# Tuning a minibinder against a bacterial AbiEii/AbiGii family protein

The target is a bacterial nucleotidyl transferase of the AbiEii/AbiGii toxin family, possibly a single domain of it.

Target sequence: ITSLVGAYLVETGREEMADDVRGFEMTLLHYRRTFVEKLFAIHGKVQRLLDEEHPLGRDARHYPDLFALAGTEAVRNMLASEEYEEIRLDYDRTSREFFESIYRPPKGLSFRDSPALFPDDELRARLEPDYDEQCRLLFADGNYPTFTEVLVRFAELR

Starting minibinder, 66 residues: MLRRIIRYLQRVEVAPARSFDEDAVEVILEKAERAVREAGGLSPEDRAFAAEIVRRMWEPYLRRFQ

Folding the sequences together gives this model.
């Protein structure tokens, strides 16, 4: 019988200082990574809408976050750097290891042709109502971009 | 072995934190439950300990997405 008591994983399910501080620091240091991860998420959900008619719903909440992050110099610089590819490759590897059955990556790990970022008029008409509903729930003061402004920002980064 | 399961669970916990897709979180937590249930070489006490960790991983998710 081993008496091994090793893991302090309890910390990760509670506000344990070591894990909470480290997770907080990683979020602050990795908001560039957060941008890329949200790109994968919204791309996958829009692809599911196209493939299975599964509505976007609450996942539309990624759009205002992407809009805000894409306005930062740090994210814009990251998109022009090797870090962007490194993040995409790591996310792809992790997704295939842990949740491949539901993972819907963009072709070639490139978002240049993602319908989530560059929808045609018909798809846009299906996405915008969910976007508006989620933003109204999230931003009680009404301070959020229009869906047009979001899409224009994505076009600027293409 | 308990240590191998704990290391696996640590990797699982990091993966959901890096994902903003609740479907992905459900898939990976179900994998964690299966890994603990099917692990060989665990005493009942060690299996219960590992199972409690997985249950605690679900708790924030259920609170957040319910």
């Amino acid at each position: 019988i081993t008496s091994l008591v090793g893991a302090y994983l309890v910390e990760t399910g509670r506000e344990e200082m070591a894990d909470d501080v480290r997770g907080f620091e990683m979020t602050l240091l990795h908001y560039r990574r957060t941008f890329v991860e949200k790109l994968f998420a919204i791309h996958g959900k829009v692809q599911r809408l196209l493939d299975e008619e599964h509505p976007l719903g609450r996942d539309a909440r990624h759009y205002p976050d992407l809009f805000a992050l894409a306005g930062t110099e740090a994210v814009r610089n990251m998109l022009a750097s090797e870090e962007y590819e490194e993040i995409r490759l790591d996310y792809d590897r992790t997704s295939r290891e842990f949740f491949e059955s539901i993972y819907r990556p963009p072709k070639g790990l490139s978002f240049r042709d993602s319908p989530a970022l560059f929808p045609d008029d018909e798809l846009r008409a299906r996405l915008e109502p969910d976007y508006d509903e989620q933003c109204r729930l999230l931003f009680a003061d009404g301070n959020y971009p229009t869906f047009t402004e979001v899409l224009v920002r994505f076009a600027e980064l293409r | 072995m308990l240590r191998r399961i704990i290391r696996y669970l640590q990797r699982v916990e990091v993966a959901p934190a890096r994902s903003f897709d609740e479907d992905a979180v459900e898939v990976i937590l179900e994998k964690a439950e299966r890994a603990v249930r099917e692990a060989g070489g665990l005493s009942p006490e060690d299996r219960a300990f590992a199972a409690e960790i997985v249950r605690r991983m679900w708790e924030p998710y259920l609170r957040r997405f319910q």

The site is mostly helical. Target Phe98, Phe99 and Ile102 form a hydrophobic patch that meets the first two of the binder's three helices. The loop between those two faces charged target residues, including Glu37, Lys38 and Lys45.

Every structure and binding outcome here is computed rather than measured. Each variant is built on and compared with the working design, the best one so far. Substitutions always refer to the binder.

## 1. F20H/D23E/P60H

Problem: What happens with histidines in the loop and helix 3, and a longer acid in helix 2?

Solution: Predicted affinity increases, and this becomes the working design. Binder Phe20 lies against target Thr34, Glu37, Lys38 and His62; His20 packs less widely but adds a hydrogen bond to Glu37. Binder Glu23 keeps the salt bridges to target Lys45 and Arg48 and also reaches Arg104 and Ile102, while binder His60 finds target Leu4. Any of the three may contribute.

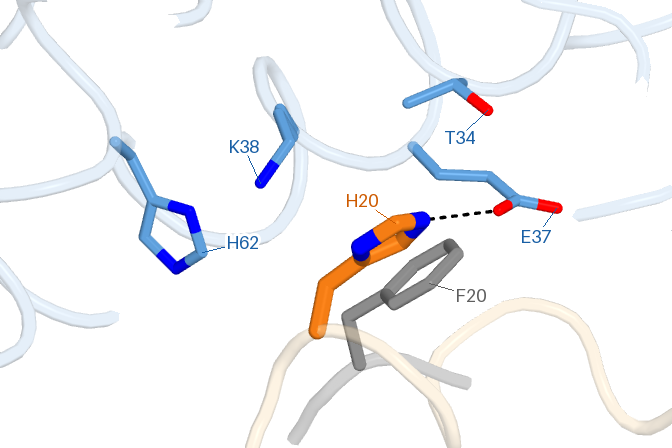
F20H beside target Thr34, Glu37, Lys38 and His62, with the old side chain gray, the new one orange and target residues blue. Only one of the repeated predictions is pictured each time, with dashes for its possible hydrogen bonds; a bond that most other predictions lack is treated as absent in the text.

## 2. K31R/F49T

Problem: How does arginine in helix 2 combine with threonine in helix 3?

Solution: The pair is computed to be unfavorable, with no reliable placement on the target. In the working design, binder Lys31 hydrogen-bonds to the backbone of target Glu97, and binder Phe49 covers target Tyr8, Leu9, Thr12 and Arg14. Threonine is probably too small to replace that ring, though K31R may also matter.

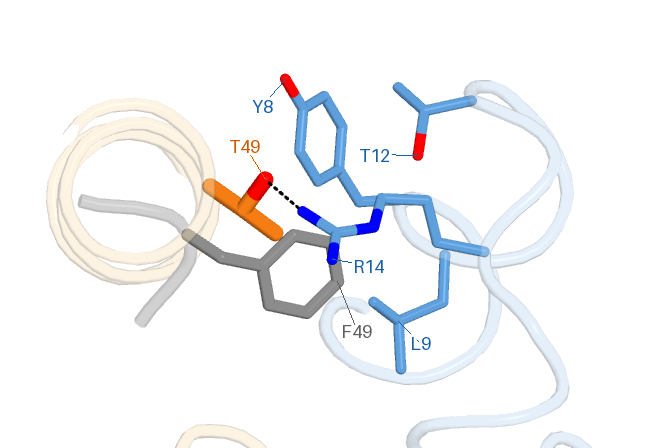
F49T with target Tyr8, Leu9, Thr12 and Arg14.

## 3. I6V/V27Q

Problem: What follows from a shorter side chain in helix 1 and a polar one in helix 2?

Solution: This is a poorer predicted binder, and its position is uncertain. Binder Ile6 normally touches target Leu9, and binder Val27 touches target Phe99 and Ile102. Either substitution could disturb hydrophobic packing.

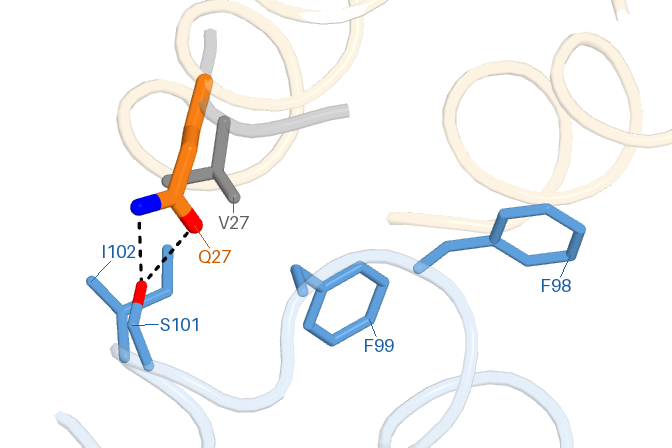
V27Q with target Phe98, Phe99, Ser101 and Ile102.

## 4. P16A/A24P

Problem: What if helix 1 gives up a proline and helix 2 receives one?

Solution: Predicted affinity decreases sharply, and no dependable complex emerges. The substitutions remove the binder Pro16 ring from target Glu37, Tyr91 and Thr94, and stiffen the backbone where binder Ala24 meets target Phe99. Altered helix geometry is one possible cause.

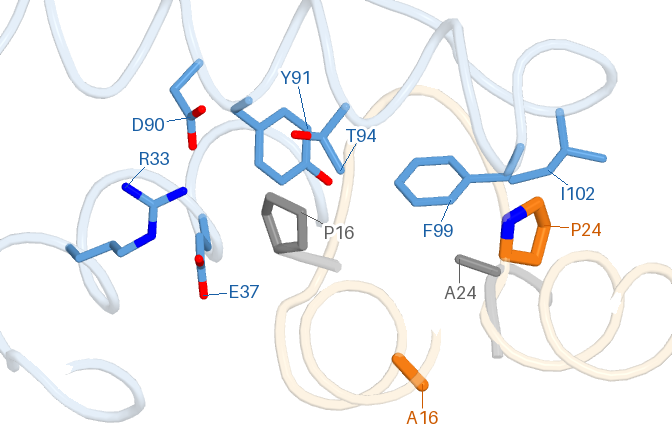
P16A/A24P overlaid on the working design's pose, near target Glu37, Tyr91, Thr94 and Phe99.

## 5. A24P/V27Q

Problem: How do proline and glutamine behave a turn apart in helix 2?

Solution: The modelled interaction gets much weaker, leaving the binding mode unresolved. Binder Ala24 and Val27 both rest on target Phe99, so changing them together may upset the fit in this background.

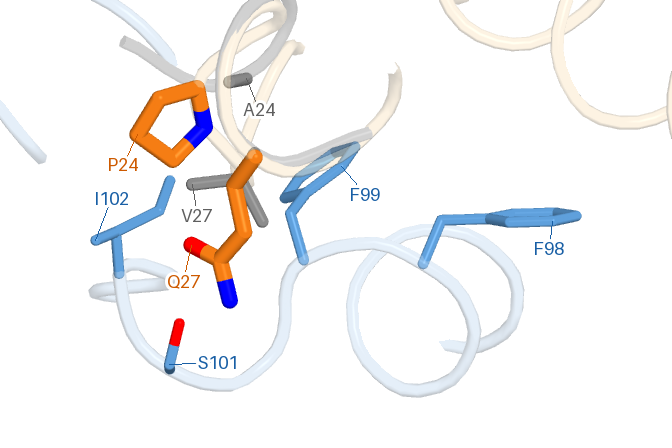
A24P/V27Q overlaid on the working design's pose, with target Phe98, Phe99, Ser101 and Ile102.

## 6. P16A/V27Q

Problem: What does alanine in helix 1 do alongside glutamine in helix 2?

Solution: The combination is computed to be favorable and is carried forward. Binder Gln27 stays on target Phe99 and hydrogen-bonds to Ser101, which valine's side chain cannot do. Binder Ala16 loses proline's contacts, but its neighbor Ala17 now reaches target Phe24 and Leu28, perhaps because helix 1 settles differently. Both substitutions also appear in poorer variants, so their value seems to depend on their partners.

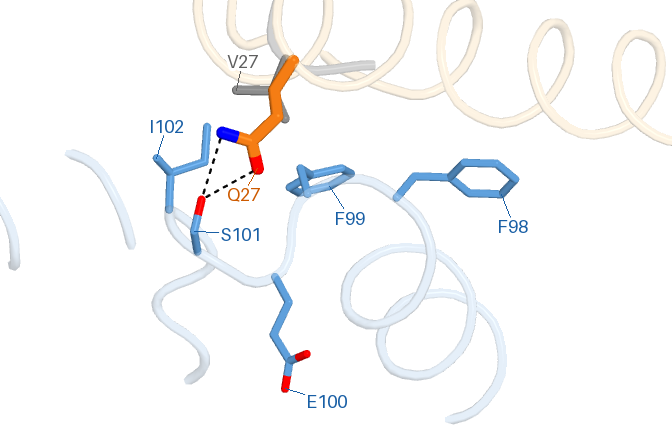
V27Q beside target Phe99, Ser101 and Ile102.

## 7. L62M

Problem: Does it matter whether this helix 3 position holds leucine or methionine?

Solution: Predicted affinity is essentially unchanged, so the working design keeps Leu62. Neither side chain touches the target consistently, which fits a neutral exchange of similar hydrophobic residues.

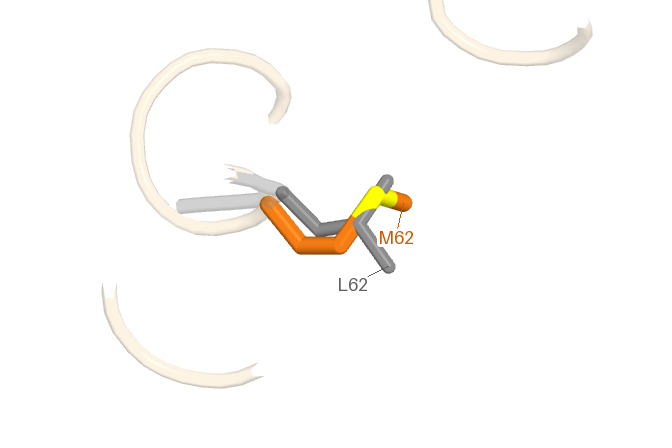
L62M, with no target residue near enough to draw.

## 8. A24P/E26Q

Problem: What comes of adding a proline and removing a charge in helix 2?

Solution: The modelled interaction gets stronger, and both substitutions are kept. Binder Pro24 spans target Phe99 and Ile102, where alanine reaches only Phe99; binder Gln26 makes no lasting contact. In the loop, binder Asp21 trades its salt bridge with target Lys45 for one with Arg61 and hydrogen-bonds to His62. Unlike in variants 4 and 5, the proline now accompanies binder Ala16, Gln26 and Gln27 together, which may help it fit.

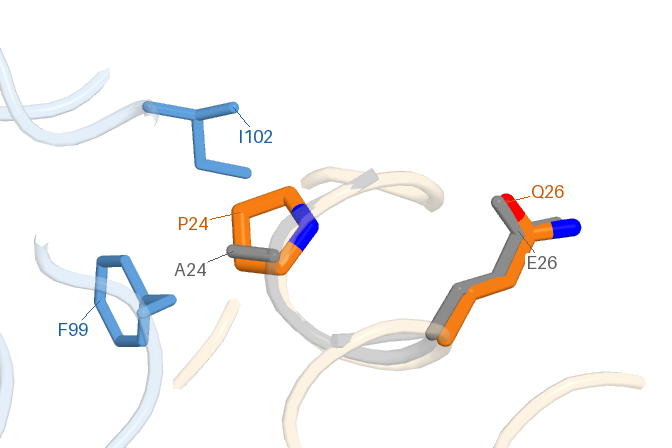
A24P/E26Q with target Phe99 and Ile102.

## 9. V12P/P24A

Problem: What if proline enters helix 1 while position 24 returns to alanine?

Solution: Predicted affinity decreases. Binder Ala24 loses target Ile102. Binder Pro12 still touches target Phe98, but binder Tyr8 no longer does. A mid-helix proline removes a backbone hydrogen bond, so distortion may add to the lost packing.

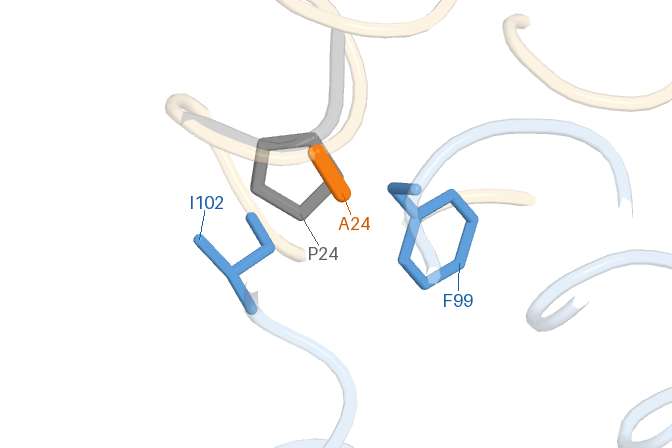
P24A with target Phe99 and Ile102.

## 10. R18P/H20E/Q27V

Problem: How does the design respond to proline before the loop, an acid within it and valine after it?

Solution: It becomes a far poorer predicted binder, with no trustworthy pose. The substitutions remove binder Arg18, which forms salt bridges with target Glu37 and Asp90, and binder Gln27, which bonds to target Ser101. Binder Glu20 would also put a negative charge beside target Glu37. Each is a plausible cost.

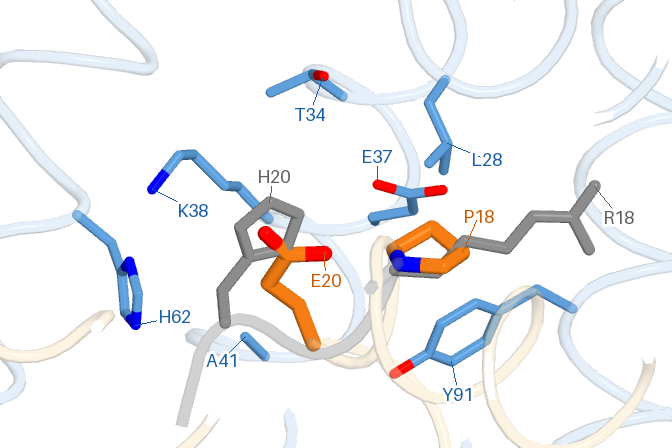
R18P/H20E overlaid on the working design's pose, near target Thr34, Glu37, Lys38 and His62.

## 11. R3L/E13T/H60R

Problem: What happens when helix 1 sheds two charges and helix 3 takes on one?

Solution: The set is computed to be strongly unfavorable. Binder Glu13 hydrogen-bonds to target Ser3 and the backbone of Leu4 and Val5, as suits a carboxylate at the start of a helix. The shorter Thr13 merely touches target Val5. Binder Leu3 also loses arginine's bond to the target Glu16 backbone, while binder Arg60 stays on target Leu4. The lost hydrogen bonds are the likeliest explanation.

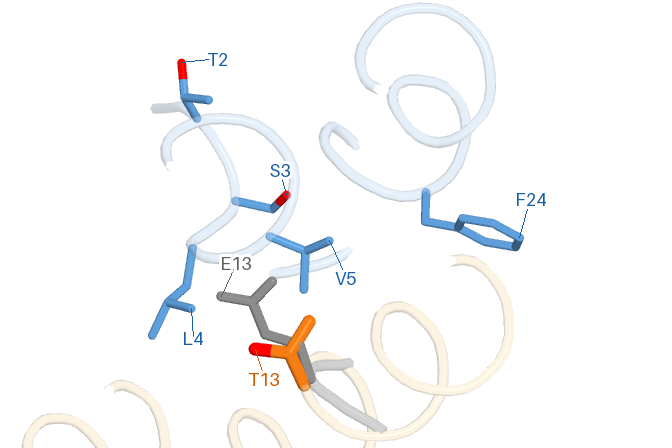
E13T with target Ser3, Leu4, Val5 and Phe24.

## 12. R11E/Q27E

Problem: What is the effect of a new glutamate in each of the first two helices?

Solution: Predicted affinity decreases steeply. Binder Arg11 pairs with target Glu97, whereas Glu11 confronts it with a like charge. Binder Glu27 retains the hydrogen bond to target Ser101, so suspicion falls mainly on the charge reversal, though it is not tested alone.

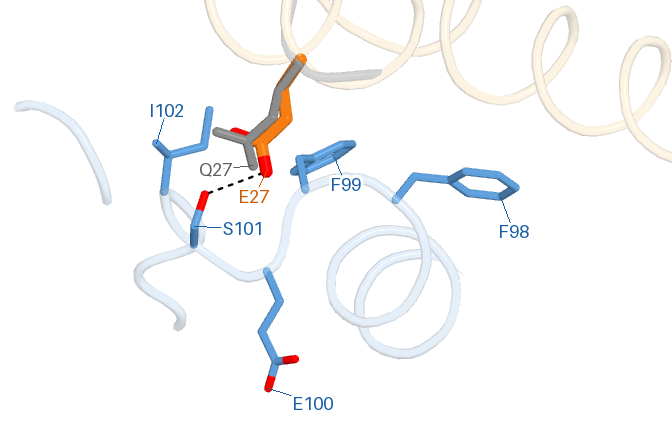
Q27E with target Phe99, Glu100, Ser101 and Ile102.

## 13. L2F/E23K

Problem: What do an aromatic ring near the N-terminus and a lysine in helix 2 bring?

Solution: The modelled interaction gets far weaker, and the binder cannot be placed with confidence. Binder Glu23 pairs with target Lys45 and Arg48, which would probably repel a lysine. The bulkier ring might also fit poorly where binder Leu2 meets target Met17.

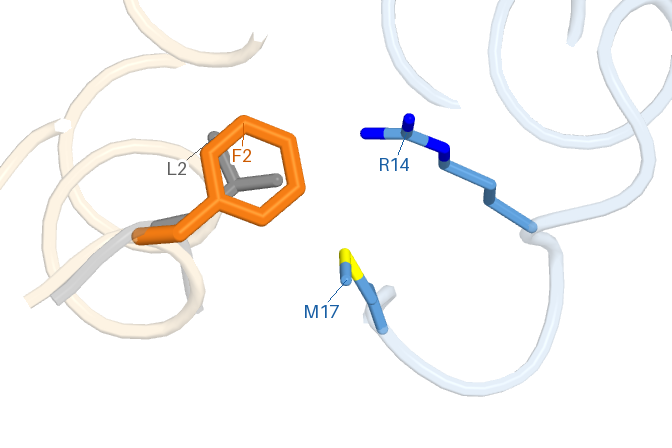
L2F overlaid on the working design's pose, with target Arg14 and Met17.

## 14. P24I/Y61F

Problem: How does isoleucine in helix 2 combine with removing a hydroxyl from helix 3?

Solution: The result is a poorer predicted binder. Binder Ile24 still covers target Phe99 and Ile102, but the binder His20 backbone switches from target Arg61 back to His62. Binder Phe61 loses tyrosine's contact with target Leu4. Either the loop shift or the lost packing could be responsible.

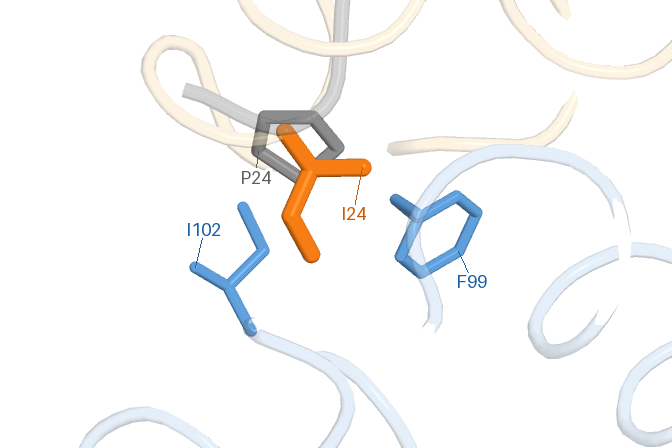
P24I with target Phe99 and Ile102.

## 15. A32G

Problem: What does removing one methyl group from helix 2 do?

Solution: Predicted affinity increases, and Gly32 joins the working design. Neither residue makes steady contact with the target, so the contacts do not explain the gain.

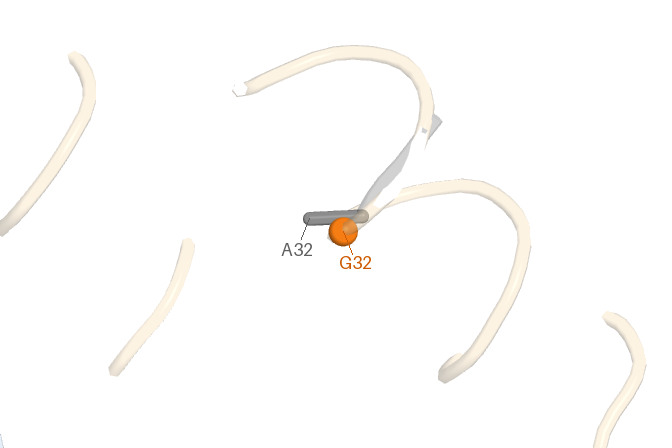
A32G, with no target residue near enough to draw.

## 16. K31Y/F65M

Problem: What if an aromatic ring is added to helix 2 and another leaves helix 3?

Solution: This pair is computed to be highly unfavorable. Binder Tyr31 touches target Phe98 as lysine does, and binder Met65 gains a backbone hydrogen bond to target Arg58. Binder Val12, however, loses target Phe98. Tyrosine may crowd that patch, although the contacts hardly account for so large a drop.

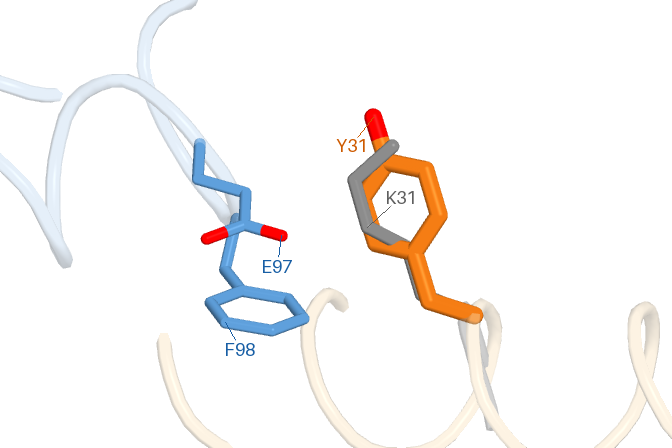
K31Y with target Glu97 and Phe98.

## 17. A15I/Y61F

Problem: How does a larger side chain in helix 1 fare with phenylalanine in helix 3?

Solution: The modelled interaction gets much weaker. Binder Ile15 reaches target Thr94 and Phe99 as well as Phe98, but binder Val12 loses target Phe98 and binder Glu23 loses target Lys45. Binder Phe61 again leaves target Leu4. The added bulk may displace its neighbors, though Y61F could share the blame.

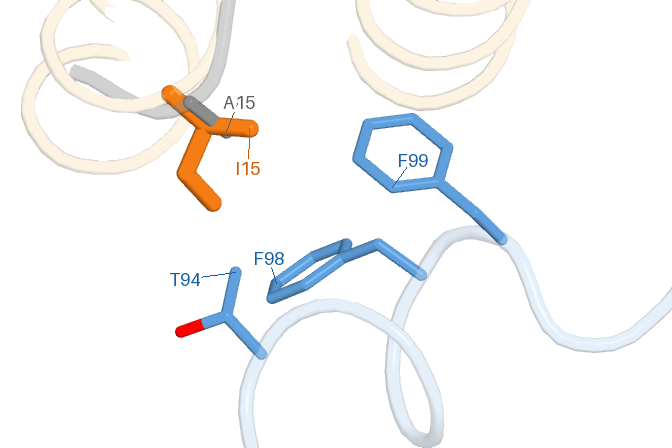
A15I with target Thr94, Phe98 and Phe99.

## The final design

Variant 15 is the best overall and a far better predicted binder than the start, with a confidently modelled interface. It carries P16A/F20H/D23E/A24P/E26Q/V27Q/A32G/P60H.

Final sequence: MLRRIIRYLQRVEVAAARSHDEEPVQQILEKGERAVREAGGLSPEDRAFAAEIVRRMWEHYLRRFQ

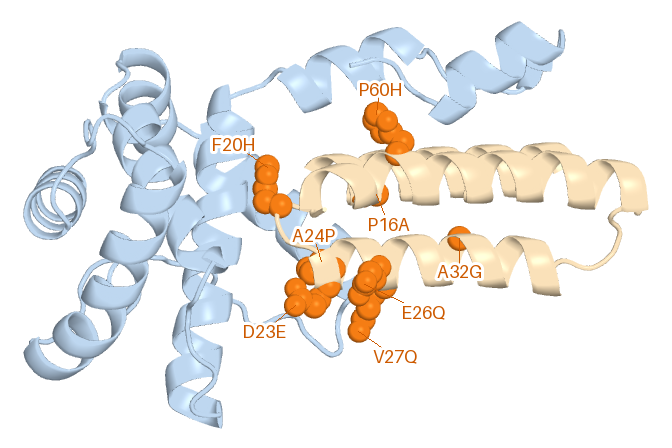
The final complex, with the target pale blue, the binder pale orange and side chains that differ from the start as orange spheres.

## What this target wants

Most substitutions are tested in groups, so preferences at single positions are inferences.

At the target's Phe98, Phe99 and Ile102 patch, the predictions favor modestly sized nonpolar side chains: binder Val12, Ala15, Pro24 and Ile28. Binder Gln27 adds an amide for target Ser101. The proline and glutamine are favored only in some combinations, so they are best judged in context.

Around that patch, the predictions favor complementary polar groups: binder Arg11 for target Glu97, binder Arg18 for target Asp90, binder His20 for target Glu37, and acids at binder positions 21 and 23 for target Arg61 and Lys45. Along the target's first helix, they favor binder Glu13 for backbone hydrogen bonds and the rings of binder Phe49, His60 and Tyr61 for packing.

The predictions argue against reversing charge at binder positions 11 and 23, placing proline at 12 or 18, adding bulk at 15 or 31, and shrinking the side chains at 13 or 49.